The target is a glycoside hydrolase family 19 catalytic domain-containing protein from Alphaproteobacteria.

Target sequence: MDFDRIRPLFGGRLTQAQVTGLNCILHATAQLPVTYRAYLLATAFHETARTMQPITERGTLDYFRRYEPETAIGRRLGNVRAGDGYLFRGRGYVQITGRTNYATAGRKLGLDLVGNPDLALRGDIAAQIMVRGSGEGWFTGRKLADYLDRSPPDHVNARRVINGTDRAALIAGHARSFEAAL

Starting nanobody, numbered sequentially along the chain: QVQLVESGGGLVQPGGSLRLSCAASGFTFSNYYMNWVRQPPGKGLEWVSGIDPDSEDTVYADSVEGRFTIIRDNDKKMVYLQMTSLKTEDTAVYYCAKDSRENGGGSGPRIRHEGQGTQVTVSS

The predicted pose of the binder on its target:
């Protein structure tokens, strides 16, 4: 990757942590098409608030009651026990959230993520969750191939792999910038 | 372009009441969870309350539960915060905030405020 070309995205400077995160994702995506690599870098750039680190969702215990089993969002996330809202809060490059997503990722990766959710904060595991989850449709059922294999590639709707269309055009723009550096 | 415009703040005595309003535009309002957050003087942002797209669920910080009520009107694209039994510790700039998730799908950072906020001052 040409780091000089992406440095403007980071405000003109790259910290060592940002370089480490970029290299972690570049390593995990090394066998993917350039379009896919660029889109996943842009996703992590947005989802980690540009830190490129596998971060934890911020909030108080009160805030995480919104994810508790008795709420509509908690039920959609597959939370079933009191305390699941905090326990399965967002982590990693894609901010994996909810008991169902942690269980699916754990089963697919051969890890006990439900029993050890902080494993989703390890760079290697966070990158695997992002790469495989996005390619296999773990989060929304939509896959990178559904959008990025189109002619021309559909960078805007590729957002649907992880979310609806929130910030879709912004992230598509970031993906084009990362692609130019690969 | 997302716009959130807060209003209804003011100066009130302890025990008093205020109703805050938030006018939303630039997104499909009915698809998003909406929140109130506040910034007390010299402190960081503090989450206050949230409401799901269908008004099925409301959630409150322990410090405001029983005193504050969050309401939304999807037809008018409005969020309200009805505040009662106000205390001096409720003094803050209050912001309306859109959730990043559409209809609870996917992952990502949840809350972004966009507006200038509205000042609530509770003083005897």
């Amino acid at each position: 990757m040409d780091f000089d070309r992406i440095r403007p995205l980071f405000g003109g400077r790259l910290t060592q942590a940002q370089v480490t995160g970029l290299n972690c994702i570049l390593h995990a995506t090394a066998q993917l098409p350039v379009t896919y690599r660029a889109y996943l870098l842009a996703t992590a750039f947005h989802e980690t608030a540009r830190t490129m680190q596998p971060i934890t969702e911020r909030g108080t215990l009160d805030y995480f009651r919104r994810y508790e089993p008795e709420t509509a969002i908690g039920r959609r996330l597959g939370n079933v026990r009191a305390g699941d809202g905090y326990l399965f809060r967002g982590r990693g490059y894609v901010q994996i959230t909810g008991r169902t997503n942690y269980a699916t990722a754990g089963r697919k990766l051969g890890l006990d993520l439900v029993g050890n959710p902080d494993l989703a904060l390890r760079g290697d595991i966070a990158a695997q969750i992002m790469v495989r989850g996005s390619g296999e449709g773990w989060f929304t059922g939509r896959k990178l191939a559904d959008y990025l294999d189109r002619s021309p590639p559909d960078h805007v709707n590729a957002r649907r792999v992880i979310n609806g269309t929130d910030r879709a055009a912004l992230i598509a723009g970031h993906a084009r910038s990362f692609e130019a550096a690969l | 372009q997302v716009q959130l415009v807060e209003s209804g703040g003011g100066l009130v005595q302890p025990g008093g009441s205020l109703r805050l309003s938030c006018a939303a535009s630039g997104f499909t309002f009915s698809n998003y969870y909406m929140n109130w957050v506040r910034q007390p003087p010299g402190k960081g942002l503090e989450w206050v309350s949230g409401i799901d797209p269908d008004s099925e669920d409301t959630v409150y910080a322990d410090s405001v539960e029983g005193r504050f009520t969050i309401i939304r009107d999807n037809d008018k694209k409005m969020v309200y915060l009805q505040m009662t039994s106000l205390k001096t510790e409720d003094t803050a700039v209050y912001y309306c905030a859109k959730d990043s998730r559409e209809n609870g799908g996917g992952s990502g950072p949840r809350i972004r405020h966009e507006g200038q906020g509205t000042q609530v001052t509770v003083s005897s």

All structures and effects on binding here are computational predictions, not measurements.

## Candidate 1

Binder Tyr33 rests against target Ile73. What does Tyr33Ser do?

Result: It ranks far below the starting design, which remains the baseline. Serine hardly reaches target Ile73, suggesting that the ring supplies useful hydrophobic contact.

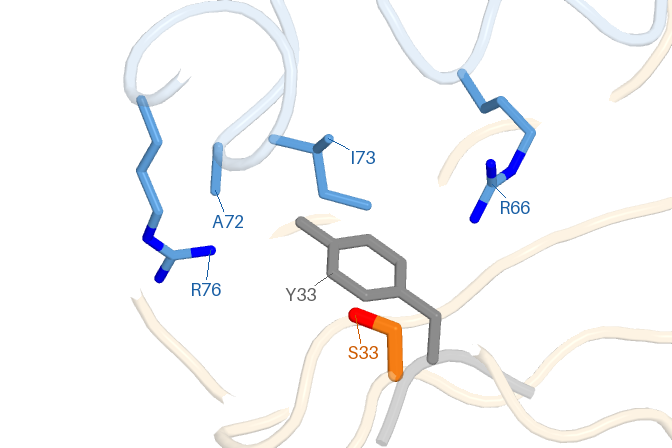
Tyr33Ser, with the old side chain in gray, the new in orange, and target residues including Arg66 and Ile73 in blue. Dashes in these pictures mark polar contacts in a single prediction; the text counts only contacts that most of the models share.

## Candidate 2

Binder Asp99 forms a salt bridge with target Arg66, and the backbone of binder Ser100 hydrogen-bonds to target Asn163. How does Asp99Arg + Ser100Val fare?

Result: The pair underperforms badly in silico, and the binder cannot be placed reliably. Repulsion between the new arginine and target Arg66 is plausible, though either substitution could be responsible.

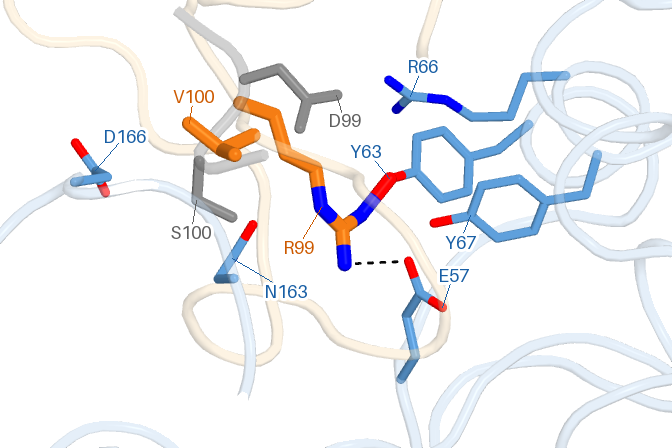
Asp99Arg + Ser100Val near target Arg66, Asn163 and Asp166.

## Candidate 3

Binder Asp57 lies against target Thr71 and hydrogen-bonds to the backbone of target Ala72. What follows from Asp57Trp?

Result: It is predicted to be very harmful, and no dependable binding geometry emerges. Tryptophan may be too bulky here and unable to reproduce the hydrogen bond.

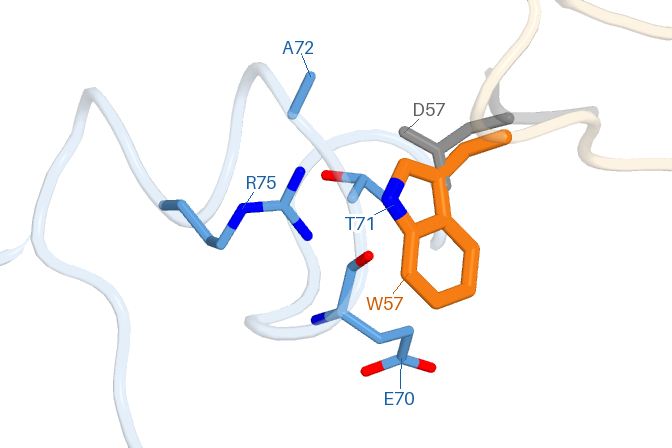
Asp57Trp beside target Thr71 and Ala72.

## Candidate 4

Binder Tyr33 contacts target Ile73, while binder Asn35 hydrogen-bonds to target Arg66. Where does Tyr33Trp + Asn35Tyr rank?

Result: Far lower, with the binder's placement uncertain. The larger side chains may crowd the interface, but their effects cannot be separated.

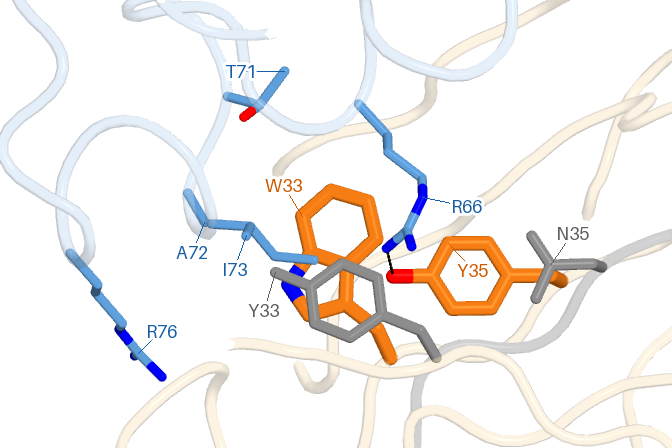
Tyr33Trp + Asn35Tyr near target Arg66 and Ile73.

## Candidate 5

Binder Asp99 pairs with target Arg66. What happens with Asp99Lys alone?

Result: It is predicted to destabilize the complex severely. There is no trustworthy pose to inspect, but a long, positive side chain facing target Arg66 probably replaces attraction with repulsion.

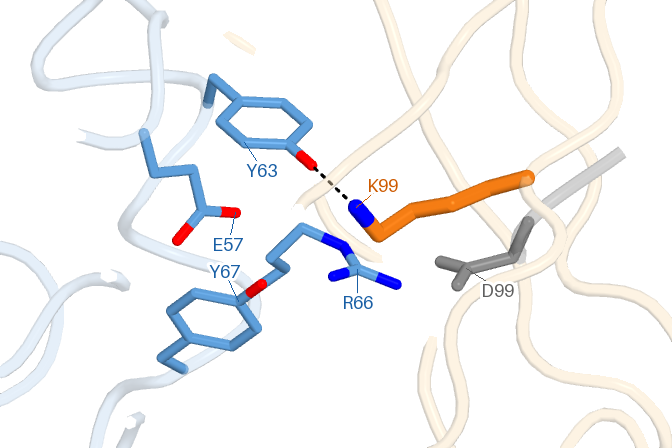
Asp99Lys with target Glu57, Tyr63, Arg66 and Tyr67.

## Candidate 6

Binder Gly105 only grazes target Ile162 and Asn163. What is the effect of Gly105Ile?

Result: It outperforms the starting design in silico and becomes the baseline. Isoleucine nestles against target Val94, Ile96, Asn101, Phe139 and Ile162. Covering this largely hydrophobic patch, which glycine has no side chain to reach, likely explains the gain, although nearby polar contacts also rearrange.

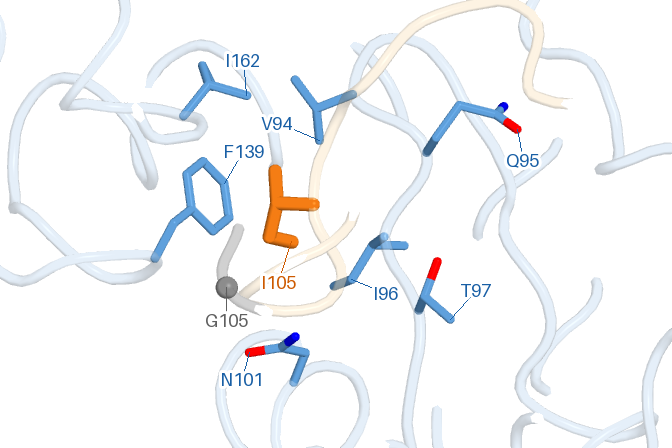
Gly105Ile near target Val94, Ile96, Phe139 and Ile162, with the old binder laid onto the new pose.

## Candidate 7

In this baseline, binder Tyr33 leans on target Arg66 and Ile73. How does Tyr33His compare?

Result: It ranks much lower. Histidine still meets target Ile73 but loses the packing against Arg66, so a smaller ring seems unable to span both.

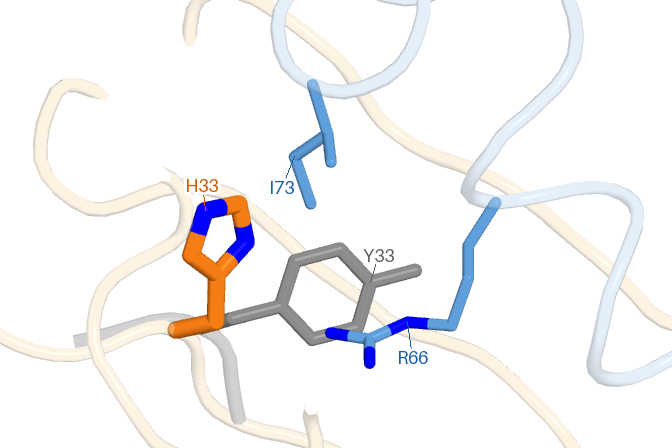
Tyr33His beside target Arg66 and Ile73.

## Candidate 8

The backbone of binder Gly108 hydrogen-bonds to target Glu47. What does Gly108Val change?

Result: It is predicted to be harmless but offers no gain, and is not kept. Valine trades that hydrogen bond for packing against target Gln95. Nearby contacts are both made and broken, perhaps balancing out.

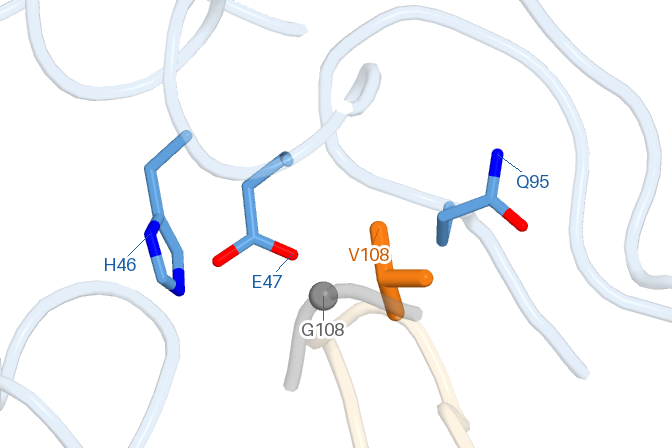
Gly108Val with target His46, Glu47 and Gln95.

## Candidate 9

Binder Arg101 forms a salt bridge with target Glu57 and lies against target Tyr67, hydrogen-bonding to it. Binder Ser107 hydrogen-bonds to target Asn163 and, through its backbone, to target Glu47. How does Arg101Lys + Ser107Leu fare?

Result: The pair ranks higher and joins Gly105Ile in the baseline. The binder shifts, bringing its Leu107 against target Val94, Gln95, Phe139 and Ile162, and its Ile105 against target Thr140. Binder Lys101 forms a salt bridge with target Glu47 and contacts Asn163, though it also approaches the target's positive Arg159. Added hydrophobic burial and the new charge pairing may both help, but neither substitution is tested alone.

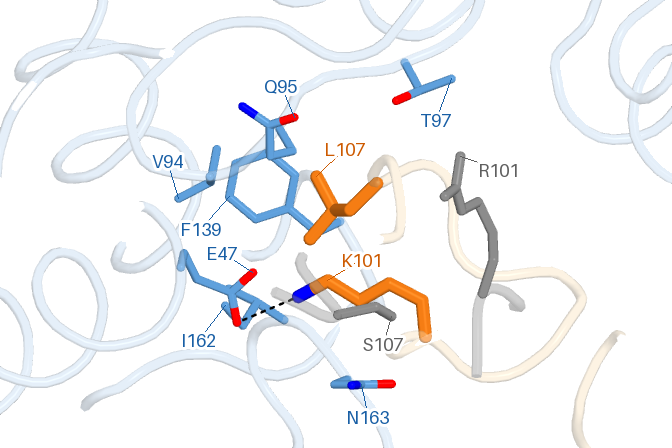
Arg101Lys + Ser107Leu near target Glu47, Val94, Phe139 and Ile162.

## Candidate 10

Binder Pro109 makes only glancing contact with target Glu57, Tyr63, Arg66 and Tyr67. What comes of Pro109Ile?

Result: The ranking is essentially unchanged, so proline stays. The new residue's backbone hydrogen-bonds to target Glu57, but its side chain apparently finds nothing useful to cover.

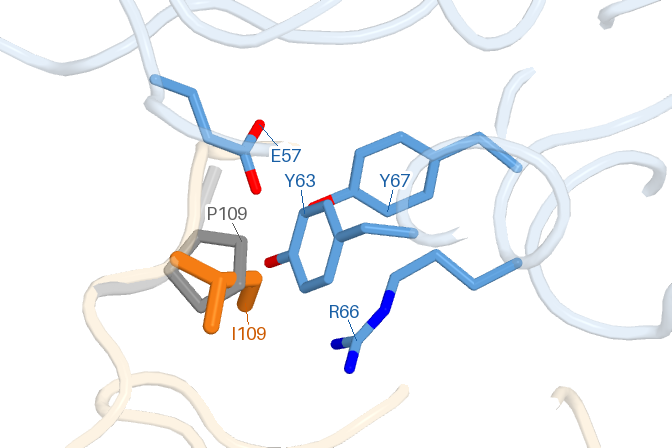
Pro109Ile with target Glu57, Tyr63, Arg66 and Tyr67.

## Candidate 11

Binder Asp99 still forms its salt bridge with target Arg66. Where does Asp99Tyr rank?

Result: Far below the baseline. Tyrosine lies along target Arg66 and hydrogen-bonds to it and to target Tyr67. However, binder Lys101 loses its salt bridge with target Glu47, and binder Ile105 leaves target Thr140. Accommodating the ring may disturb the rest of the binding loop.

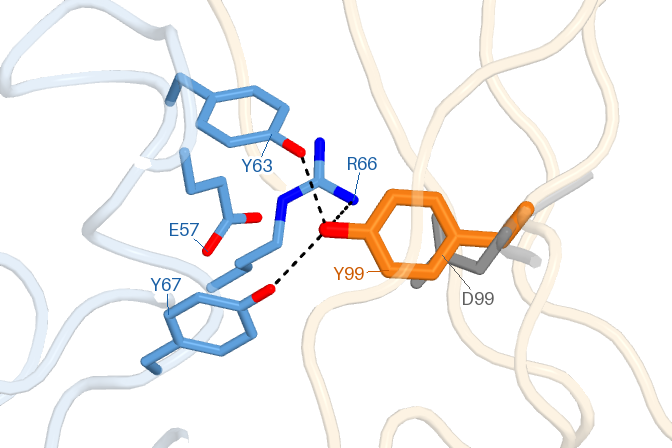
Asp99Tyr beside target Arg66 and Tyr67.

## Candidate 12

Binder Asp57 touches target Thr71 and hydrogen-bonds to the target's Ala72 backbone. Binder Glu102 rests on target Gly164, its backbone hydrogen-bonded to target Asn163. What does Asp57Asn + Glu102Asp do?

Result: It underperforms heavily in silico. The asparagine bonds to the backbone of target Glu70 instead, the shorter aspartate makes little contact, and binder Lys101 loses its salt bridge. Even conservative substitutions seem able to upset this geometry, though which matters more is unresolved.

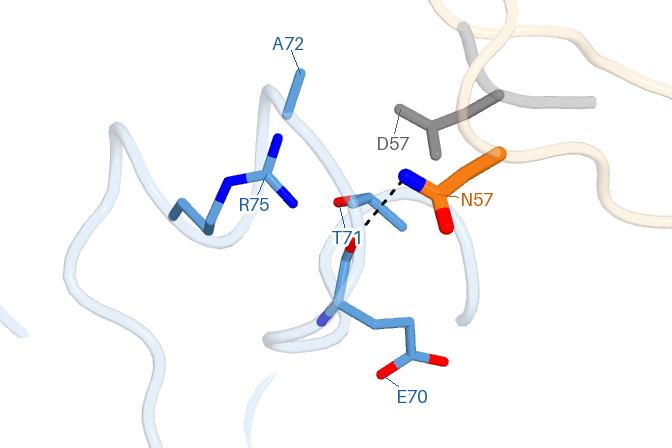
Asp57Asn near target Glu70, Thr71 and Ala72.

## Candidate 13

Binder Lys101 pairs with target Glu47 and touches target Asn163. The backbone of binder Gly108 now hydrogen-bonds to target Thr97 and the target's Gln95 backbone. How does Lys101Tyr + Gly108Thr compare?

Result: The pair is predicted to destabilize the complex greatly. The binder moves, and both new residues only skim the target. Losing the salt bridge, the backbone bonds or both could explain the drop. Valine's earlier tolerance at binder position 108 belongs to a different pose, so it does not clear threonine.

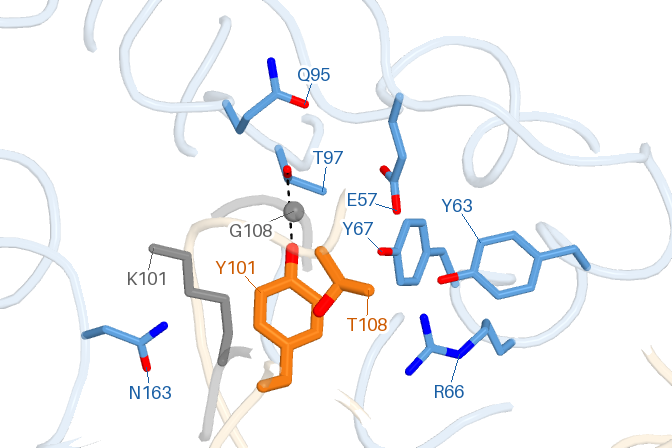
Lys101Tyr + Gly108Thr with target Glu57, Gln95, Thr97 and Asn163.

## Candidate 14

Binder Asp99 pairs with target Arg66. Binder Arg112 hydrogen-bonds to target His46 and forms a salt bridge with target Asp166, close to the target's like-charged Arg167. What follows from Asp99Ser + Arg112Ile?

Result: It ranks about level with the baseline and is not carried forward. Serine makes no lasting contact, and isoleucine only brushes target Arg167. Relief of repulsion may offset the lost salt bridges, or those bridges may contribute little.

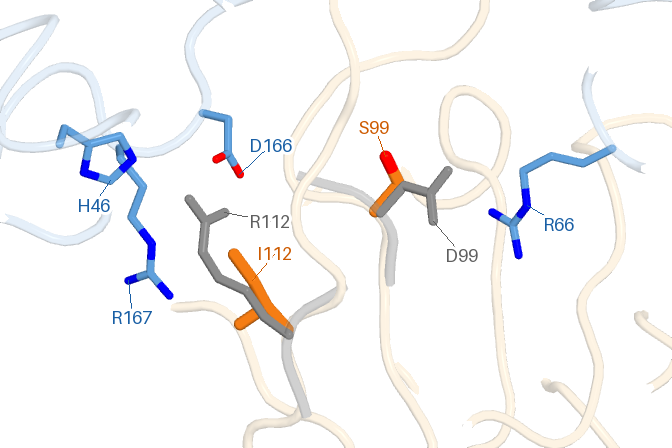
Asp99Ser + Arg112Ile with target His46, Arg66, Asp166 and Arg167.

## Candidate 15

Binder Pro109 sits loosely by target Glu57, Tyr63, Arg66 and Tyr67. What is the effect of Pro109Gly?

Result: It is predicted to be helpful and enters the baseline. Glycine scarcely meets target Glu57, so its own contacts do not explain the gain. A more flexible backbone may let the loop settle, and binder Lys101 is no longer close to target Arg159.

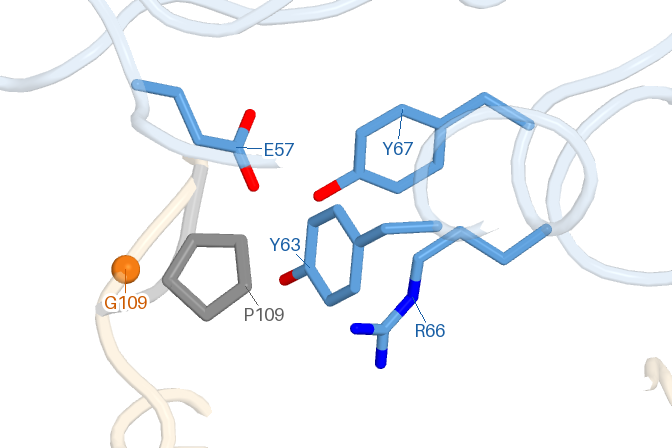
Pro109Gly with target Glu57, Tyr63, Arg66 and Tyr67.

## What the predictions favor

The best design carries Arg101Lys + Gly105Ile + Ser107Leu + Pro109Gly. It ranks far above the start and has a confidently predicted interface.

Final sequence: QVQLVESGGGLVQPGGSLRLSCAASGFTFSNYYMNWVRQPPGKGLEWVSGIDPDSEDTVYADSVEGRFTIIRDNDKKMVYLQMTSLKTEDTAVYYCAKDSKENGIGLGGRIRHEGQGTQVTVSS

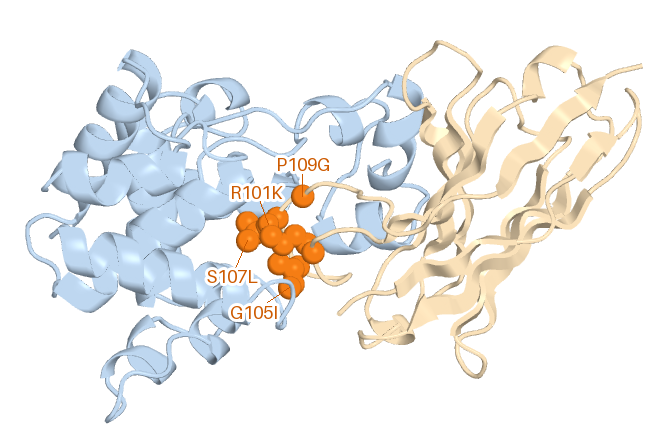
The final complex, with the target pale blue, the binder pale orange and side chains that differ from the start as orange spheres.

The predictions favor aliphatic side chains over the target's hydrophobic patch. Binder Leu107 covers target Val94, Ile96, Phe139 and Ile162, while binder Ile105 lies alongside on target Thr140, Ile162 and Asn163. Binder Gly106 and Gly108 make backbone hydrogen bonds to target Thr97 and Gln95, and glycine is preferred to proline or isoleucine at binder position 109.

Around this patch, the favored design keeps Tyr33 across target Arg66 and Ile73, Asp57 at the target's Ala72 backbone, Lys101 opposite target Glu47, and Glu102 against target Gly164. Binder position 99 appears to need a small side chain, either aspartate or, at least alongside Arg112Ile, serine. Untested contacts complete the modelled interface, including binder Trp47 and Ile111 on target Tyr63 and salt bridges to target Arg65, Asp166 and Arg167.

On the binder, the predictions disfavor bulky or positive residues at 99, smaller residues at 33 and tryptophan at 57. On evidence from paired substitutions only, they also disfavor enlarging 33 and 35 together, or disturbing the contacts at 101, 102 and 108 in the final pose.